# Reshaping a minibinder against a peptidase M15A domain

Our target is a peptidase M15A C-terminal domain-containing protein, possibly just one domain of it.

Target sequence: MTQSQTALKNNIYNEPNAEQIENLRQLCQTILQPIREDFQLPIKITSGFRSPELCEILGSKSTSQHCANECAAADFEIPGVDNKKVFRHIIENLPFDQIILEYYDESDINSGWIHVSWSPNPREQALTKDKEGYKTW

We start from a 94-residue minibinder: MKSEALKLLEEYAKQAGAKILSREETEDGWVVVFLRAKYSLEKFLEVFPDYHDGRVSSPPFPPESDIFLFPSPPYIDEETGMIIPQFVALYLKQ

Computed backbone of the complex, before any changes:
Amino acid sequence: MTQSQTALKNNIYNEPNAEQIENLRQLCQTILQPIREDFQLPIKITSGFRSPELCEILGSKSTSQHCANECAAADFEIPGVDNKKVFRHIIENLPFDQIILEYYDESDINSGWIHVSWSPNPREQALTKDKEGYKTW
Amino acid sequence: MKSEALKLLEEYAKQAGAKILSREETEDGWVVVFLRAKYSLEKFLEVFPDYHDGRVSSPPFPPESDIFLFPSPPYIDEETGMIIPQFVALYLKQ
């Protein structure tokens, strides 16, 4: 039995529930769609929703926003656009809960990705992350 | 009449080997679509090798579409134990 099969047999939710769907809708409506409209380019989503149970079994922290029921998160980039510029744009203009510029290398503007979350009670927390961990923006 | 986004999602689902299982509209004009791949995870990765359970690579659908496509927890077939990728897509009804 694989780890993935074991994780899913531990009563892991197969479909998002209504609360998780509403949180994804809010993320799309208040953050992702405005970004797409402002930059006039498609958004490449590389990570999204996971149930808290699946995240725990896969070794993700239970506090990961991809895993939480009370918020929604996406990891994304806009191909061809400097990730740091998109990061700054969101901080200045949109109602984010948490935003993280992850593994961004100044020598390659297409490096890394952006993690952004929506929450009904936003923290407005901006961080960077690399091999040495998190830093406040 | 089908919206352009639904037509695109249906076309990409056909090409990617995924099936639309449900479609719901919200009061705010969003459409929520739940999809399941036709292949087990192992086979799916042979066809779409850039997909890594949604953590590292794009979903199998083109990233430049007008649709927001999120990985969802996979379906497990209780009889065979096969792990089948699933997705939730959202788009704004025009």

The site combines a helical stretch of the target, including Leu24, Arg25, Cys28 and Leu32, with the strand around Ile45 and the loop around Asn14. Every structure and outcome here comes from computational prediction, not from experiment.

Each step mutates the best design so far, the template, and is compared with it. Mutated residues are always the binder's, and the partners they touch are the target's.

## Step 1: Asp28Ala, Glu64Lys, Leu90Gln

Asp28 forms a salt bridge with Arg25, Glu64 grazes Pro42, and Leu90 rests against Leu24 and Arg25. Per the run, this trio appears to compromise predicted binding severely, so we keep the starting design. The variant has no reliable placement on the target. Making Leu90 polar may cost hydrophobic contact, but we cannot separate the mutations.

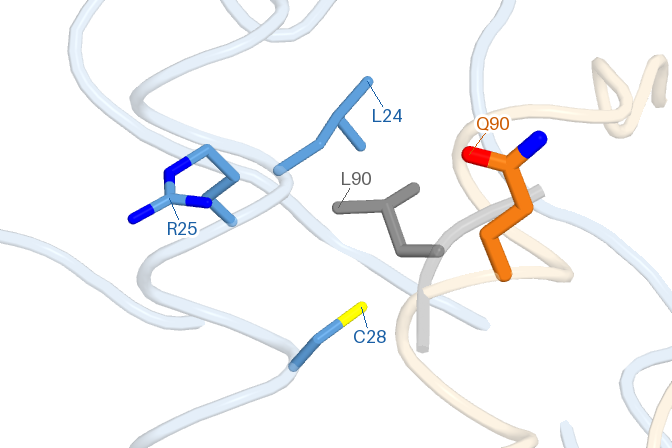
Leu90Gln beside target Leu24, Arg25 and Cys28, with the old side chain gray, the new one orange and target residues blue. Here and below, any dashes link polar atoms that lie close in one sampled model; the text follows the consensus of the predictions, so the two can differ.

## Step 2: Phe34Tyr

Phe34, on the binder's second strand, lies against Glu15 and Pro16. The computed verdict on Phe34Tyr is greatly improved binding, and this becomes our template. The tyrosine hydrogen-bonds to the backbone of Asn14, the pose shifts, and binder Arg55 gains a salt bridge with target Asp75. The added hydroxyl probably anchors the ring to a loop that offers exposed backbone.

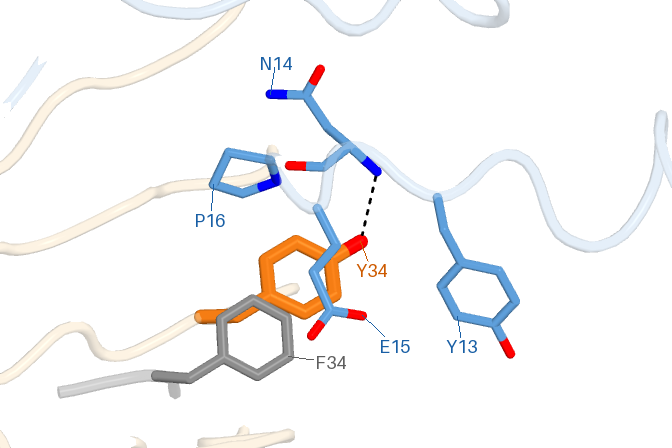
Phe34Tyr with target Tyr13, Asn14, Glu15 and Pro16.

## Step 3: Asp66Gly

Asp66 sits in a loop, only brushing Gln33 and Arg36. The Asp66Gly variant's predicted engagement with the target likely fades, and the template stays. Glycine makes a backbone hydrogen bond to Arg36, but binder Tyr34 loses its bond to target Asn14. Perhaps, in this template, a looser loop lets the binder slip.

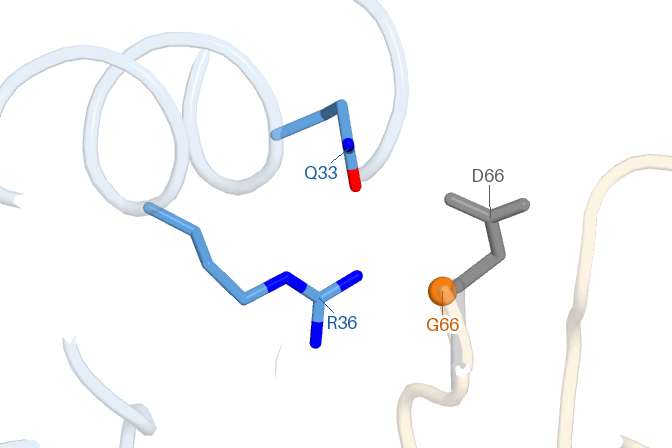
Asp66Gly with target Gln33 and Arg36.

## Step 4: Pro59Val

Pro59, another loop residue, makes marginal contact with Ile43. When introduced into this binder, Pro59Val impairs modelled binding, so we leave it behind. Valine finds no consistent partner, the pose shifts, and binder Tyr34 and Arg55 lose their hydrogen bond and salt bridge. The proline's rigidity may be holding the loop in shape.

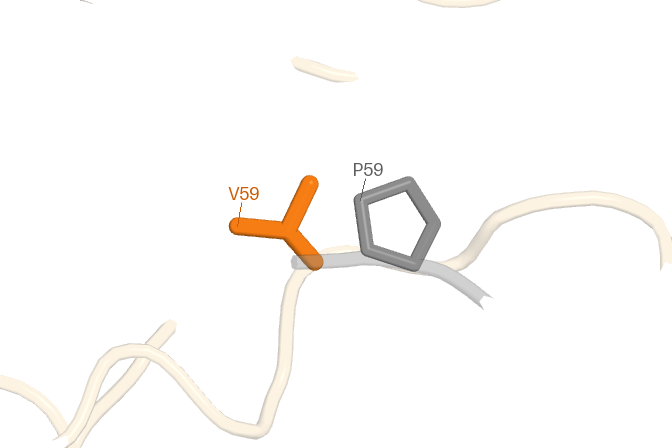
Pro59Val, with no target residue near enough to draw.

## Step 5: Glu24Lys, Ser57Pro, Gln86His

Glu24 skims Ile21, Ser57 leans on Lys44, and Gln86 hydrogen-bonds to the backbone of Ile12 and Asn14. Per the run, this set appears to boost predicted binding, and all three enter the template. Lys24 forms a salt bridge with Glu15, Pro57 still meets Lys44, and His86 touches Asn14 without the old hydrogen bonds. The new charge pair is a plausible contributor, as is a stiffer loop, but neither is isolated.

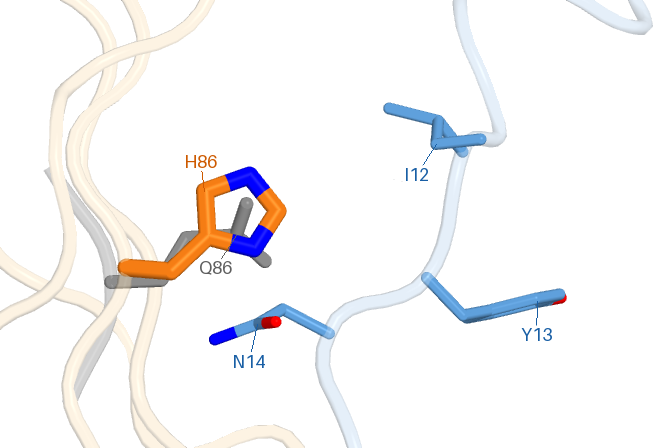
Gln86His with target Ile12, Tyr13 and Asn14.

## Step 6: Leu69Glu

Leu69, on the third strand, hardly reaches Ile45. The computed verdict on Leu69Glu is sharply reduced binding, and we discard it. Glutamate makes the same faint contact, so the interface does not explain the drop. A charge here might disturb the binder's own packing.

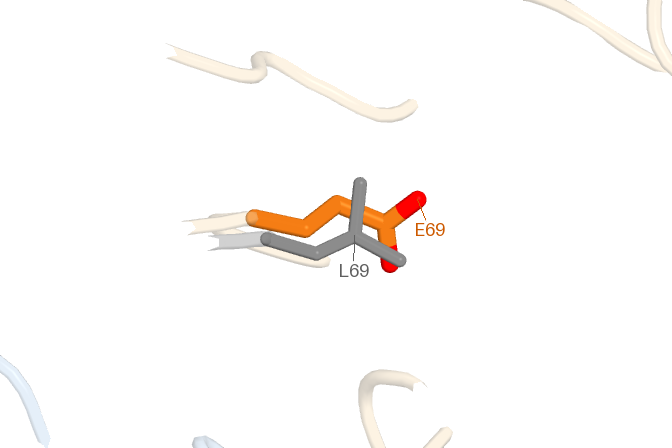
Leu69Glu, with no target residue within drawing range.

## Step 7: Pro60Leu

Pro60, in a loop, rests on Pro42. The Pro60Leu variant's predicted engagement likely intensifies, and we adopt it as the template. Leucine keeps Pro42 and extends to Lys44 and Pro79. Two proline rings and a lysine's hydrocarbon stem make a fairly nonpolar patch, which the longer side chain probably covers better.

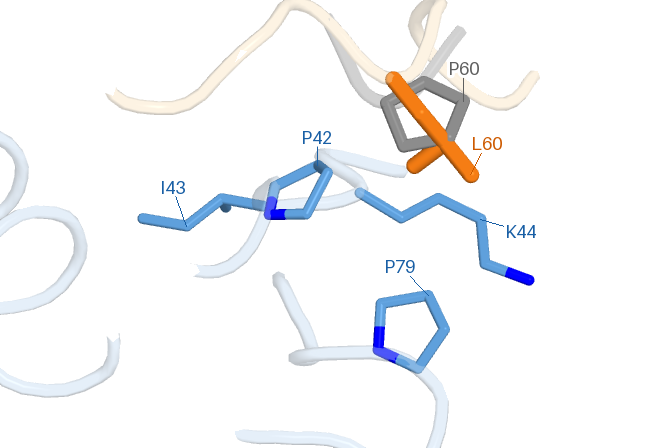
Pro60Leu with target Pro42, Ile43, Lys44 and Pro79.

## Step 8: Leu69Arg, Pro73Gln, Leu90Asn

Leu69 grazes Ile45, Pro73 lies against Arg50 and Leu58, and Leu90 covers Leu24, Arg25 and Cys28. Introduced together, these mutations badly impair modelled binding, and the template holds. In a shifted pose, Arg69 has no lasting partner, Gln73 meets Glu53, and Asn90 retains only Cys28. Each swaps a nonpolar side chain for a polar one, and any could be responsible.

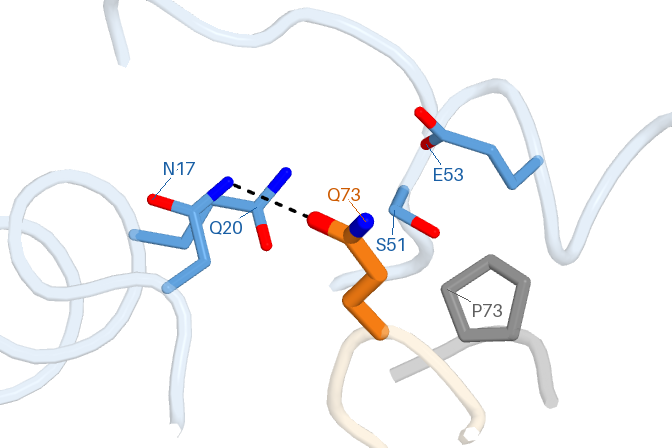
Pro73Gln with target Asn17, Gln20, Ser51 and Glu53, the old binder overlaid on the new pose.

## Step 9: Asp28Met, Phe61Tyr, Asp66Gly

Asp28 pairs with Arg25 but sits near the like-charged Glu22. Phe61 brushes Arg36 and Pro42, and Asp66 now hydrogen-bonds to Gln33. Per the run, the combination appears neutral for predicted binding, so the template is unchanged. Met28 stays against Arg25, shedding both salt bridge and repulsion, which may offset each other. Tyr61 remains peripheral, and Gly66 loses the hydrogen bond.

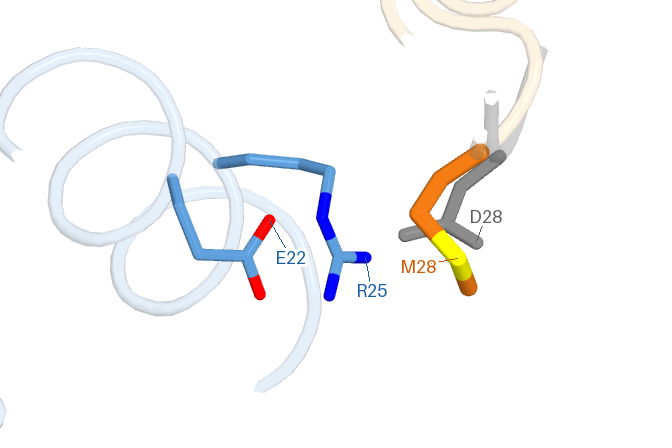
Asp28Met with target Glu22 and Arg25.

## Step 10: Ser58Val, Pro63Phe, Phe70Leu

Ser58 hydrogen-bonds to the backbone of Ile45, and Pro63 nestles among Arg36, Gln40, Leu41 and Pro42. Phe70 fills a hydrophobic pocket that includes Leu24, Leu27, Cys28, Leu32 and Ile45. The computed verdict is much weaker binding, and none is kept. Val58 loses the hydrogen bonds, Phe63 loses Pro42 and a backbone bond to Arg36, and Leu70 reaches only Ile45. An underfilled pocket is a likely cause, though not the only candidate.

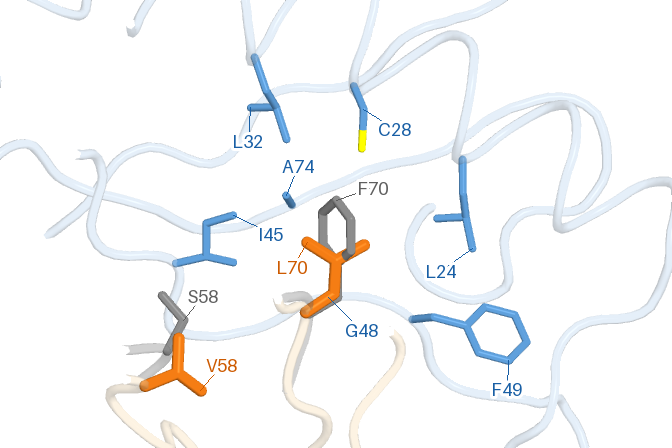
Phe70Leu and Ser58Val with target residues including Leu24, Cys28, Leu32 and Ile45.

## Step 11: Tyr34Phe, Ile67Val, His86Ile

Tyr34 hydrogen-bonds to Asn14, Ile67 bonds through its backbone to Arg36, and His86 touches Asn14 and Leu54. This variant's predicted engagement likely fades, so we stay with the template. Phe34 returns to Glu15 and Pro16 without the hydrogen bond, Val67 keeps its bond, and Ile86 loses Leu54. That fits the hydroxyl's value in step 2, although the other mutations may contribute.

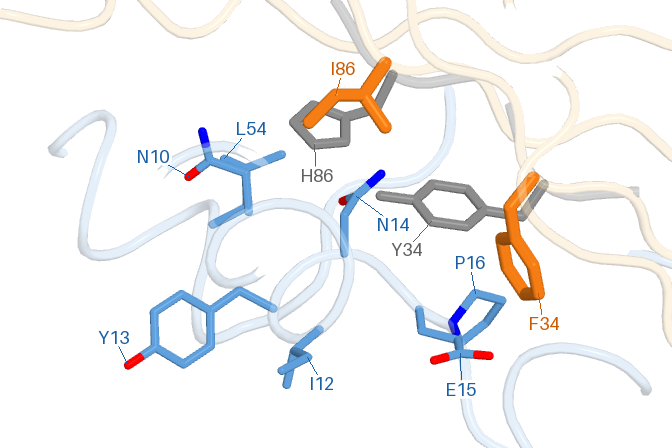
Tyr34Phe and His86Ile with target residues including Tyr13, Asn14, Glu15, Pro16 and Leu54.

## Step 12: Pro62Trp

Pro62 has only a glancing contact with Arg36. When introduced into this binder, Pro62Trp impairs modelled binding and is set aside. The large ring finds no steady partner, while binder Pro57, Ser58 and Leu60 lose contacts with target Lys44, Ile45 and Pro79. This proline, too, may shape the loop for its neighbors.

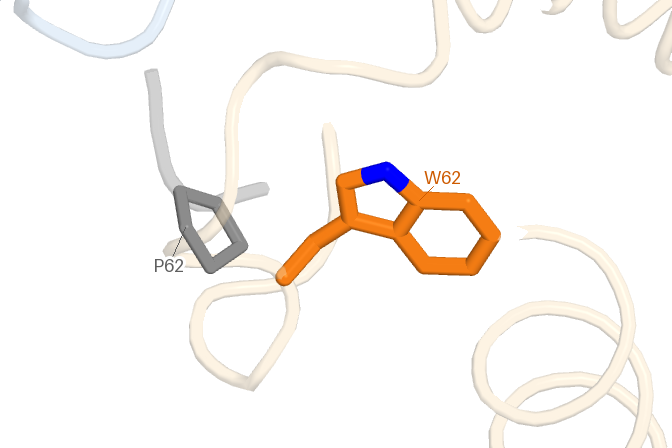
Pro62Trp, with the old binder overlaid on the new pose and no target residue close enough to show.

## Step 13: Leu60Asp, Asp66Arg, Ile67Asp

Leu60 spans Pro42, Lys44 and Pro79, while Asp66 and Ile67 hydrogen-bond to Gln33 and Arg36 respectively. Per the run, these mutations appear to compromise predicted binding heavily, and we drop them. Asp60 touches only Pro42, Arg66 gains a salt bridge with Glu37, and Asp67 keeps the backbone bond. The new charge pair probably cannot repay the loss of two hydrophobic side chains.

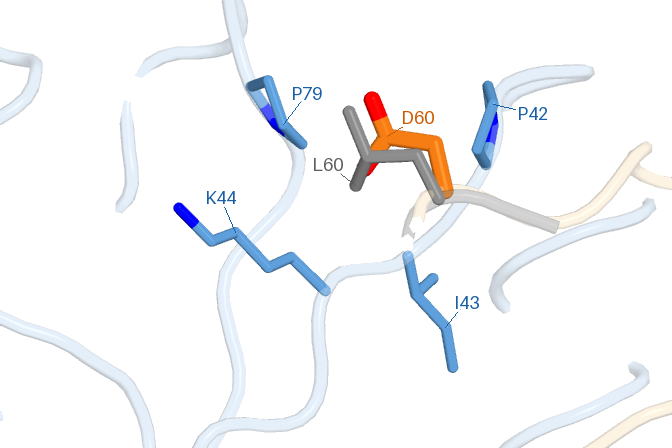
Leu60Asp with target Pro42, Ile43, Lys44 and Pro79.

## Step 14: Trp30Asp, Arg55Tyr, Pro74Phe

Trp30 covers Arg25 and Cys28. Arg55 pairs with Asp75, hydrogen-bonds to Thr46 and lies against Trp113, while Pro74 skims Leu58. The computed verdict is greatly reduced binding, and the template stands. Asp30 pairs with Arg25 but leaves Cys28, Tyr55 merely touches Thr46, and Phe74 reaches Gln5 and Leu8. The lost aromatic cover and arginine network may together outweigh these gains.

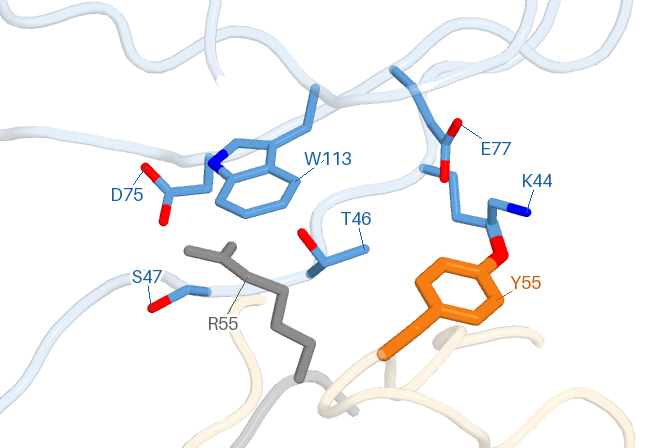
Arg55Tyr with target residues including Thr46, Asp75 and Trp113.

## Step 15: Ile67Val

Ile67, on the third strand, hydrogen-bonds through its backbone to Arg36. With this mutation alone, predicted engagement likely fades steeply, and we keep isoleucine. Val67 only brushes Arg36, and binder Pro63 also loses its bond to that arginine. The larger side chain may support the local backbone. Still, valine kept its bond in step 11, where the decline was milder, so context seems to matter.

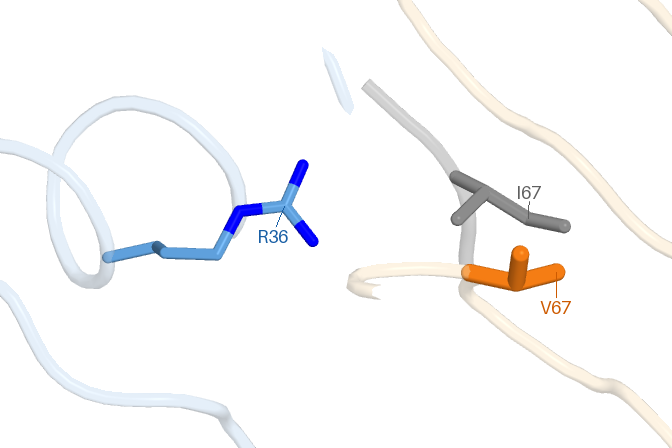
Ile67Val with target Arg36.

## Step 16: Phe61Leu

Phe61 lies at the fringe of Arg36 and Pro42. When introduced into this binder, Phe61Leu severely impairs modelled binding and is not retained. Leucine has no stable partner, and binder Ser58, Leu60 and Pro63 each lose an interaction with the target. Since tyrosine was tolerated alongside other mutations in step 9, an aromatic ring may brace this loop.

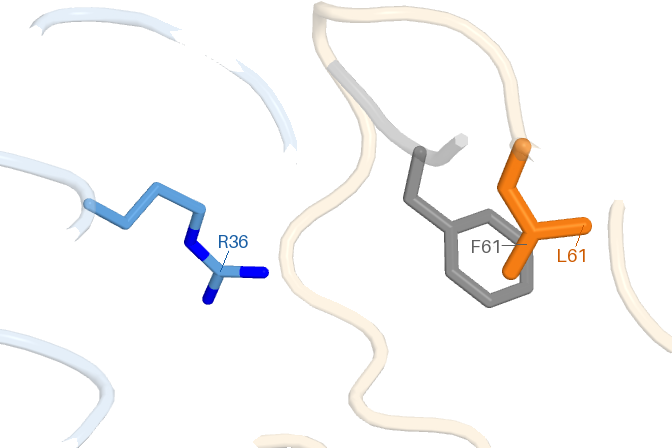
Phe61Leu with target Arg36.

## What this target wants

The best design comes from step 7 and carries Glu24Lys, Phe34Tyr, Ser57Pro, Pro60Leu and Gln86His. It is predicted to bind far better than the start, with a confidently modelled interface.

Final sequence: MKSEALKLLEEYAKQAGAKILSRKETEDGWVVVYLRAKYSLEKFLEVFPDYHDGRVPSPLFPPESDIFLFPSPPYIDEETGMIIPHFVALYLKQ

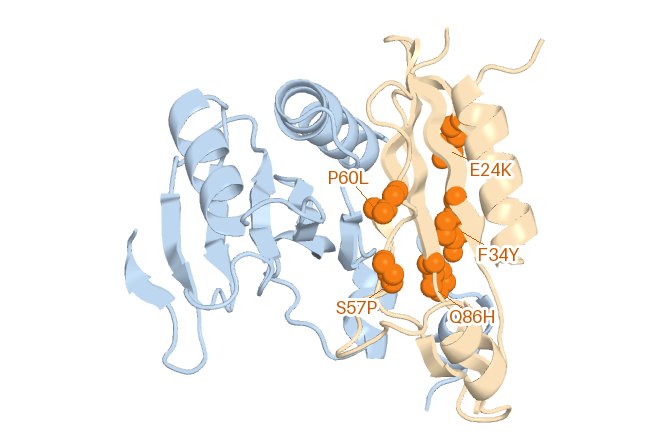
The final complex, with the target pale blue, the binder pale orange and the side chains that differ from the start as orange spheres.

The predictions favor a hydrophobic center, with binder Phe68, Phe70, Trp30 and Leu90 covering the target's surface around Cys28. That advice rests on contacts and combined mutations. Single mutations support two further choices: tyrosine at binder position 34, hydrogen-bonding to the backbone of target Asn14, and leucine at 60, covering target Pro42, Lys44 and Pro79.

Around that center, the favored design matches polar groups, pairing binder Lys24 with target Glu15, binder Arg55 with target Asp75, and binder Ser58 with the backbone of target Ile45.

Finally, the predictions favor keeping binder Pro59, Pro62, Ile67, Leu69 and an aromatic ring at 61, although their side chains make little contact with the target. Avoid trimming these apparent supports, or trading hydrophobic residues for charges, even when a new salt bridge is on offer.